# Reading a nanobody interface against a Drosophila SND1 domain

The target is a TNase-like domain of Staphylococcal nuclease domain-containing protein 1 (SND1) from Drosophila melanogaster, and the binder is a nanobody (VHH). All structures and binding outcomes here are computed predictions, not experimental measurements.

Target sequence: NPVKAIIEHVRDGSTVRAFLLPDFHYITLMISGIRCPGVKLDADGKPDLSVKVPFADEARYYVETRLLQRDVEIRLESVNNSNFIGTILYPKGNIAESLLREGLAKCVDWSMAVMKTGTDKLRAAERFAKEKRLRQWQD

Starting nanobody: EVQLLESGGGEVQPGGSLRLSCAASGFTLSAGFMHWYRQAPGKQREWVSTIQGNGNTPYAESVKGRFTISRDNAKNTLYLQMSSLRAEDTAVYYCARYDFSSTGIDVWGQGTLVTVKP

This is the structural model for those sequences.
């Protein structure tokens, strides 16, 4: 069953930190089925602005503006300690599907395999972005 | 130093079986995410199976029902039991560690060759 959560921090387009309600368990969540380009970190663990990864900032911003500090539902699909893999559901559906349709994410086979449902929609969203040559697919 | 070393590859007839091993050193295999991947000549490396921290073991559709991933935490070793082997299973097989901090695979083994003879 999905659990209510509040997104506290967006690390990159496919990785967030959240409080699970009602107990406020603080977790790291990797969004199931996808990977967005990541922001490189320096030795102090801060964003290394000298390294530009294409579309990484845009993917992070996309997730921030839609999920940060908002109540969402999370379907937890796998876990390792406080590191979870799960689906984030927001008013427009699965954020992973939204990211894929924009070309801001790519499907990841092993991560798709941990999902119980919805994998066909993710593949279709990725295909849409490929056909339209959006962002990561523009070449 | 973190290392993964595959073994158990070889030649086998169609329909045969092999068991691959992946010895891990420099970290504890327990409760982690470990993968098997394979790469056939001229093809991209493809995911085969995962063993998750909770014990769940998803498989690629092409190997479902024929391959079994497992691990022995006491021996710090990951296994892939392959049965009903087909020519299309010919590939170099790699074990890999998933790293939650980088949200990706951070260690690959050197690989072990499996050849299914026609």
């Amino acid at each position: 069953n999905p659990v209510k959560a509040i997104i506290e921090h967006v690390r990159d387009g496919s990785t967030v930190r959240a409080f699970l309600l009602p107990d406020f368990h603080y977790i790291t969540l990797m969004i199931s089925g996808i990977r967005c380009p990541g922001v490189k970190l320096d030795a102090d663990g801060k964003p290394d602005l000298s390294v530009k990864v294409p579309f990484a900032d845009e993917a992070r911003y996309y997730v921030e503006t839609r999920l940060l500090q908002r109540d969402v539902e999370i379907r937890l699909e796998s876990v390792n300690n406080s590191n979870f893999i799960g689906t984030i559901l927001y008013p427009k559906g699965n954020i992973a599907e939204s990211l894929l349709r924009e070309g801001l994410a790519k499907c990841v086979d092993w991560s798709m395999a941990v999902m119980k449902t919805g994998t066909d929609k993710l593949r279709a969203a990725e295909r849409f972005a490929k056909e339209k040559r959006l962002r990561q697919w523009q070449d | 130093e973190v290392q993964l070393l595959e073994s158990g590859g070889g030649e086998v007839q169609p329909g045969g079986s092999l068991r691959l091993s992946c010895a891990a050193s420099g970290f504890t295999l327990s409760a982690g995410f470990m993968h098997w991947y394979r790469q056939a000549p001229g093809k991209q490396r493809e995911w085969v199976s995962t063993i998750q921290g909770n014990g769940n073991t998803p498989y690629a559709e092409s190997v479902k029902g024929r391959f079994t991933i497992s691990r022995d935490n006491a021996k710090n070793t990951l296994y892939l039991q392959m049965s009903s082997l087909r020519a299309e299973d010919t590939a170099v097989y790699y074990c890999a560690r998933y790293d939650f901090s980088s949200t990706g695979i951070d260690v690959w083994g050197q690989g072990t060759l499996v050849t299914v003879k026609p």

Residues are numbered sequentially along each chain, not by an antibody scheme. The target site spans helical residues (D109, W110, A113, V114), strand residues (R11, T15, M30, S78, V79, N80, N83, I85) and loop residues (S14, R35, L41).

At the start, nanobody residues F33 and H35 in CDR1, W47 in the framework and Y98 in CDR3 gather around target W110. In CDR2, Q52 hydrogen-bonds to target S78 and P58 rests on target A113. In CDR3, F100 and T103 both lie against target M30. Each variant is made from, and compared with, the best design so far, called the parent sequence.

## 1. T103N

The CDR3 mutation T103N gives a better predicted binder. Threonine touches target M30 and hydrogen-bonds to target R35. Asparagine keeps the M30 contact, lies against R35 and makes a backbone hydrogen bond with it, although binder F33 loses contact with target N80. The longer, neutral amide may fit alongside the arginine better than the branched threonine does. T103N is carried forward.

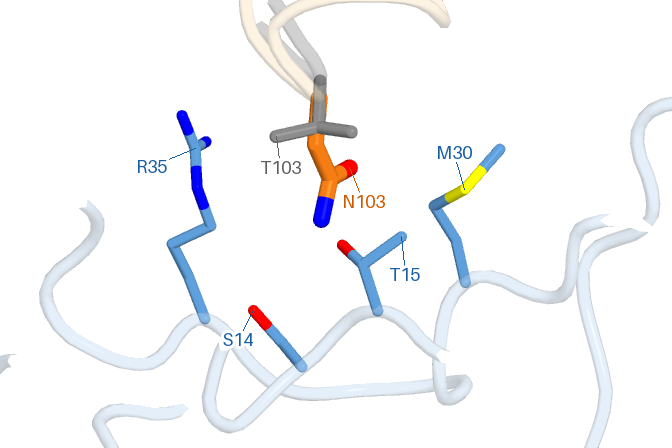
T103N near target S14, T15, M30 and R35, with the old side chain gray, the new one orange and target residues blue. Each close-up shows one of several predicted models, with close polar atoms joined by dashes; a bond that most other predictions lack is treated as absent in the text.

## 2. Q52R/P58D/N103Y

With Q52R/P58D/N103Y, computed binding goes down. In CDR2, R52 still hydrogen-bonds to target S78 and also reaches V114, while D58 stays on target A113. In CDR3, Y103 keeps target M30 but leaves R35 for R11 and T15. Binder S101 also loses its backbone hydrogen bond to target R11, and F100 loses target I85. Leaving R35 may contribute, but the mutations are not separated, and none is kept.

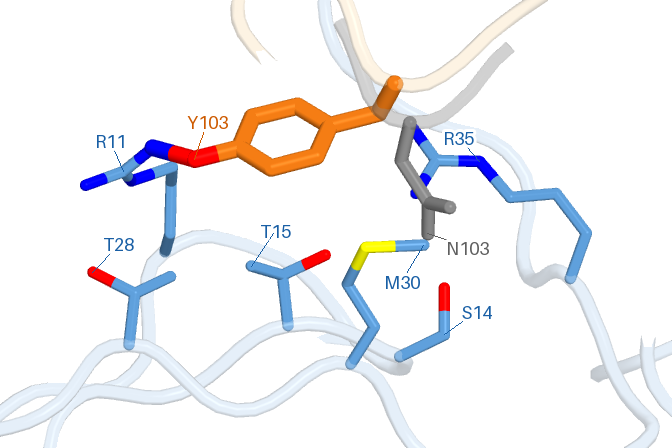
N103Y with target R11, T15, M30 and R35.

## 3. P58H/Y98L/F100G

P58H/Y98L/F100G leaves predicted affinity about the same. In CDR3, the F100 ring covers target M30, N80, N83 and I85, whereas glycine offers only a backbone hydrogen bond to N83. Hydrogen bonds to target S78, R11 and R35 also disappear.

In exchange, L98 touches target N80 as well as W110, binder F33 and D99 form backbone hydrogen bonds to N80, and H58 in CDR2 bonds to the backbone of target A113 and reaches V114. The gains plausibly offset the losses. The parent sequence stays.

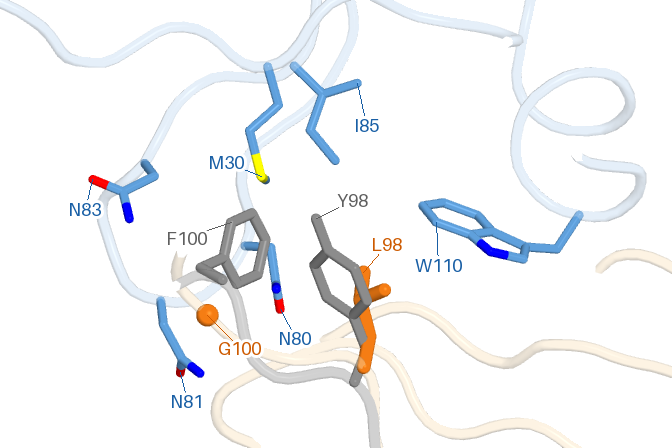
F100G and Y98L with target M30, N80, N83, I85 and W110.

## 4. H35V/Y98I

H35V/Y98I is inferior by the score. Both mutations replace a ring beside target W110 with a branched aliphatic group. I98 holds that contact, but V35 only grazes the tryptophan. Binder F33 trades target I85 for S78 and V114, Q52 moves its hydrogen bond from target S78 to the A113 backbone, and S101 loses target R11. A looser enclosure of the large indole is one possible cause, and the pair is dropped.

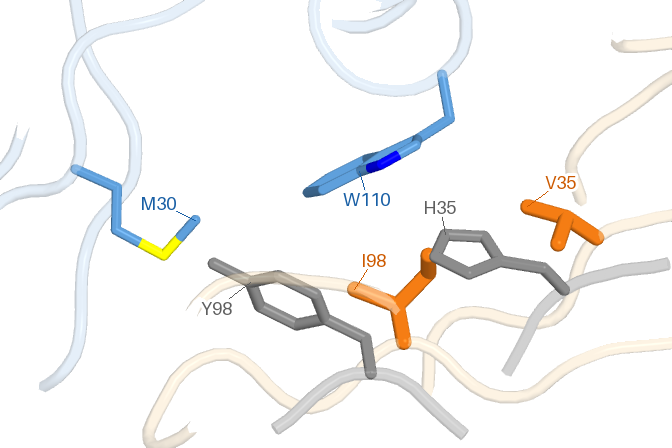
Y98I and H35V beside target M30 and W110.

## 5. Q52R/F100L/S101G

The variant Q52R/F100L/S101G is a far poorer predicted binder. In the parent sequence, Q52 bonds to target S78, F100 covers the patch around target M30, and S101 makes a backbone hydrogen bond to target R11. The variant cannot be placed reliably on the target, so no new contacts can explain the drop. It is not retained.

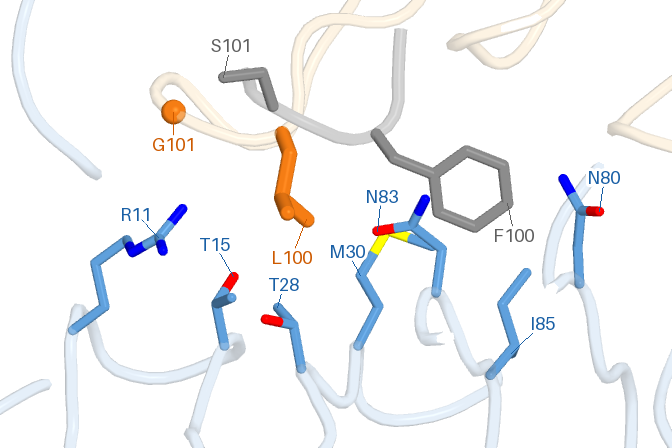
F100L and S101G with target R11, M30, N80, N83 and I85.

## 6. F100G/N103K

Predicted affinity is much lower for F100G/N103K. Glycine again replaces the ring's packing with a backbone hydrogen bond to target N83, and K103 gives up target M30 and R35 without finding a stable partner. Because variant 3 tolerates G100, the difference may lie in the lysine, whose positive charge could be unwelcome near R35, or in the absence of that variant's other mutations. The parent sequence is unchanged.

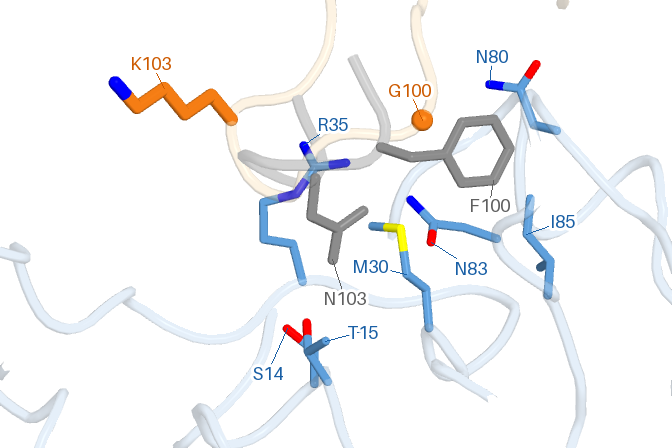
F100G and N103K with target M30, R35, N80, N83 and I85.

## 7. Y98E/F100I

Y98E/F100I, both in CDR3, is disfavored by the calculation. E98 forms a salt bridge with target R35 and adds a hydrogen bond to W110, while I100 keeps target M30 and N83 but loses N80 and I85. The nanobody shifts, and its N103 loses both the contact with target M30 and the backbone bond to R35. A new salt bridge evidently need not repay losses nearby. Neither mutation is kept.

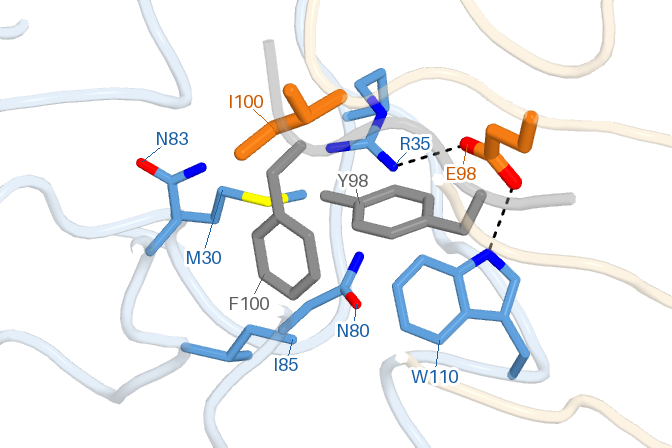
F100I and Y98E with target M30, R35, N83 and W110.

## 8. F33V/T50V

Computed binding falls with F33V/T50V. In CDR1, F33 spans target I85 and W110, but the shorter valine merely brushes target N80. Position 50 in CDR2 hardly reaches W110 with either side chain. Binder F100 also loses target I85, and S101 its bond to target R11. Removal of the bridging ring is the likelier cause, though it is not isolated. The parent sequence stands.

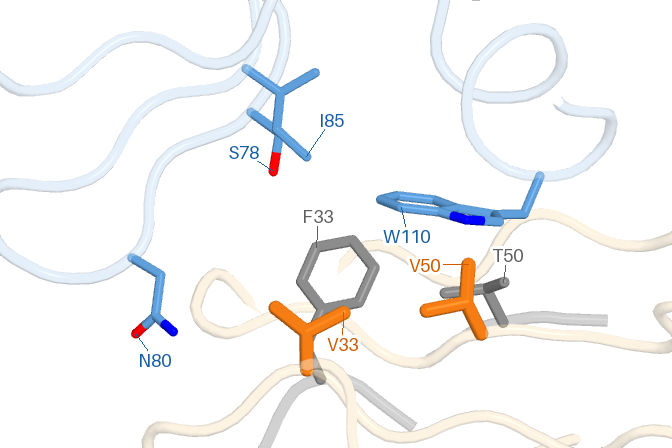
F33V and T50V with target S78, N80, I85 and W110.

## 9. S101G/N103K

The CDR3 pair S101G/N103K is far inferior by the score. G101 loses the backbone hydrogen bond to target R11 and only skims L41. K103 leaves target M30, yet holds on to R35, touches T15 and forms a salt bridge with D12. With further contacts gained elsewhere, the modelled interface does not explain so large a drop. The variant is set aside.

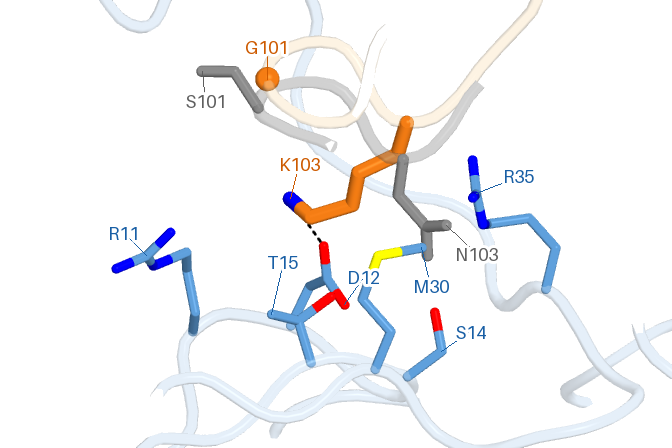
N103K and S101G with target R11, D12, T15, M30 and R35.

## 10. H35T/F100W/N103T

H35T/F100W/N103T is strongly disfavored by the calculation. It shortens a CDR1 side chain that meets target W110, enlarges the CDR3 ring over target M30 and undoes the mutation from variant 1. That reversal is expected to cost something, but the modelled placement is too uncertain to interpret further. Nothing is carried forward.

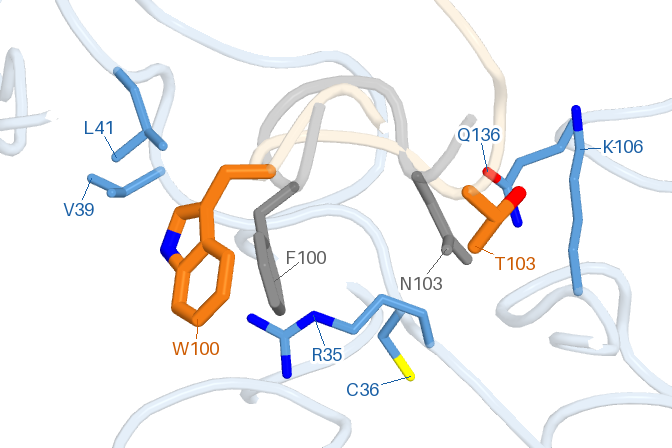
N103T and F100W, with the parent laid onto the variant's pose, near target R35, C36, V39, L41, K106 and Q136.

## 11. Q52K/N103K/G104A

For Q52K/N103K/G104A, computed binding drops sharply. Lysines replace the neutral amides that engage target S78, M30 and R35, and alanine adds a methyl group where CDR3 just reaches R35. No dependable binding pose emerges. Added positive charge near the arginine is a possible cause that the structure cannot confirm. The parent sequence remains.

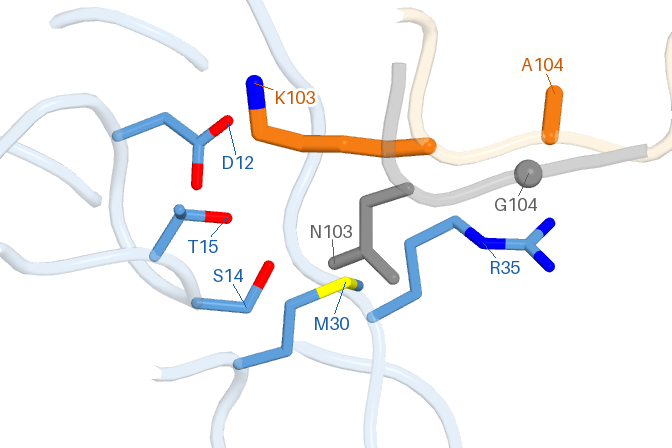
N103K and G104A with target D12, S14, T15, M30 and R35.

## 12. F100V

F100V alone makes a poorer predicted binder. Valine still touches target M30 and N83 but no longer reaches N80 or I85, and binder S101 loses its bond to target R11. Binder A31, F33 and Y98 gain contacts, apparently not enough to compensate. This suggests that the ring's broad coverage is useful unless other changes replace it, as they seem to in variant 3. F100 stays.

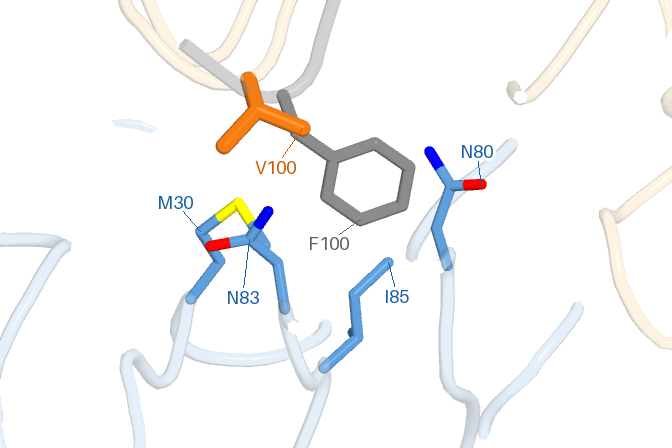
F100V with target M30, N80, N83 and I85.

## 13. A31S/G53T/S101G

A31S/G53T/S101G, with a mutation in each CDR, is slightly superior by the score. S31 keeps alanine's backbone hydrogen bond to target N80. T53 brushes N80, where glycine has no steady contact, and G101 retains only a faint contact with target R11 in place of a backbone bond. These small changes do not clearly explain the gain. All three mutations enter the parent sequence.

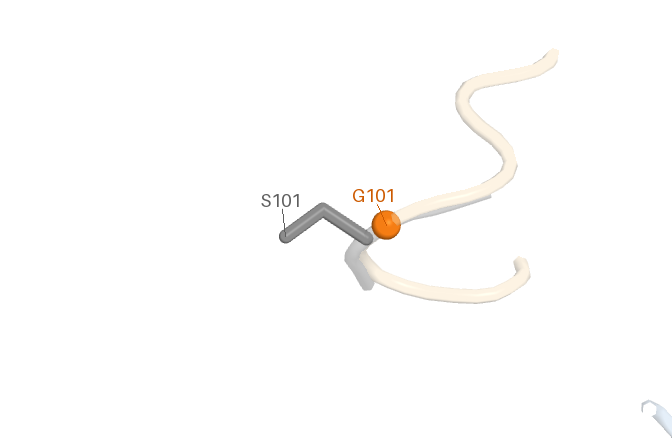
S101G, with no target residue close enough to be drawn.

## 14. S102I/G104D

Predicted affinity is slightly higher with S102I/G104D in CDR3. Position 102 exchanges a backbone hydrogen bond to target R35 for hydrophobic contact with target L41. Where G104 scarcely meets R35, D104 lies against it and forms a salt bridge. Both new side chains suit their partners chemically, so either could supply the gain. Both are carried forward.

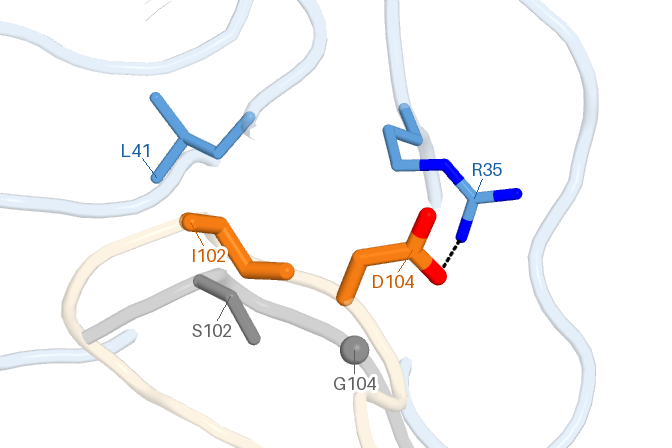
S102I and G104D with target R35 and L41.

## 15. H35I

Computed binding is essentially unchanged by H35I in CDR1. Isoleucine rests against target W110 as histidine does, suggesting that this contact does not require a ring. Binder F33, Y98 and F100 gain contacts with target V114, I85 and V79, respectively, while Q52 loses its bond to target S78 and I102 leaves target L41. H35 is retained.

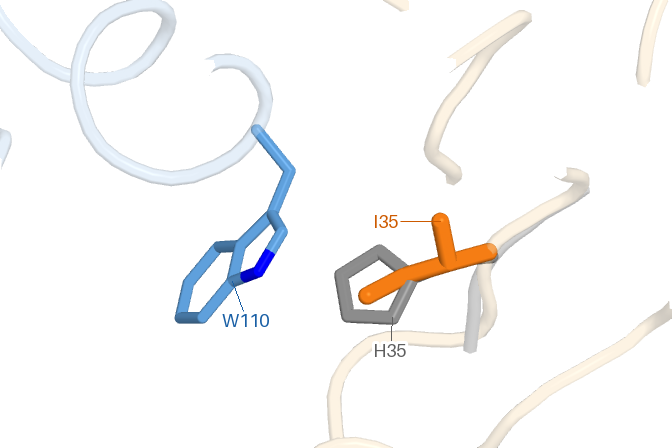
H35I beside target W110.

## The best design

The best design is variant 14, which carries A31S/G53T/S101G/S102I/T103N/G104D and is a far better predicted binder than the starting nanobody. Its interface is modelled with confidence. In this model, binder T53 lies against target N80, G101 does make a backbone hydrogen bond to target R11, and N103 rests on target M30 while D104 engages target R35.

Final sequence: EVQLLESGGGEVQPGGSLRLSCAASGFTLSSGFMHWYRQAPGKQREWVSTIQTNGNTPYAESVKGRFTISRDNAKNTLYLQMSSLRAEDTAVYYCARYDFGINDIDVWGQGTLVTVKP

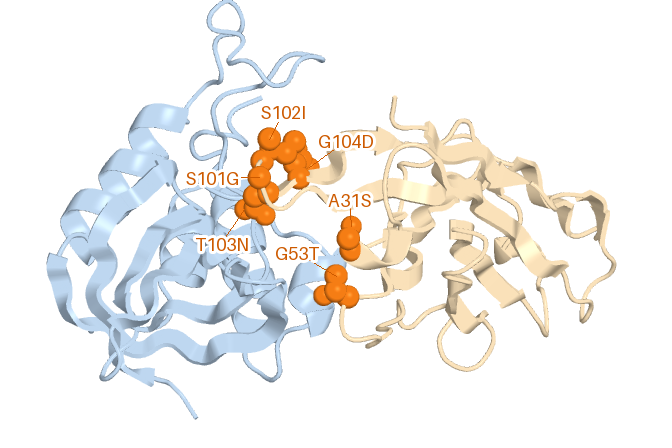
The whole final complex, with the target pale blue, the binder pale orange and side chains that differ from the start as orange spheres.

## What this target wants from a binder

The predictions favor substantial side chains around target W110, supplied by binder F33, H35, W47 and Y98, although W47 is never varied. Isoleucine serves about as well as histidine at position 35. Over target M30, N80, N83 and I85, they favor phenylalanine at binder position 100 over valine, with glycine tolerated only alongside P58H/Y98L.

Near target R35, the calculation favors neutral or acidic partners. Asparagine is preferred to threonine at binder position 103, and D104 brings a slight gain together with I102, which meets target L41. The hydrogen bond from binder Q52 to target S78 seems less critical, since some variants lose it with little change in predicted affinity.

The predictions argue against lysine at binder position 103, basic residues at 52, and small branched residues at 33 or 35, though these cautions all come from combined mutations. They favor new polar contacts that leave the existing packing on target M30 and W110 intact.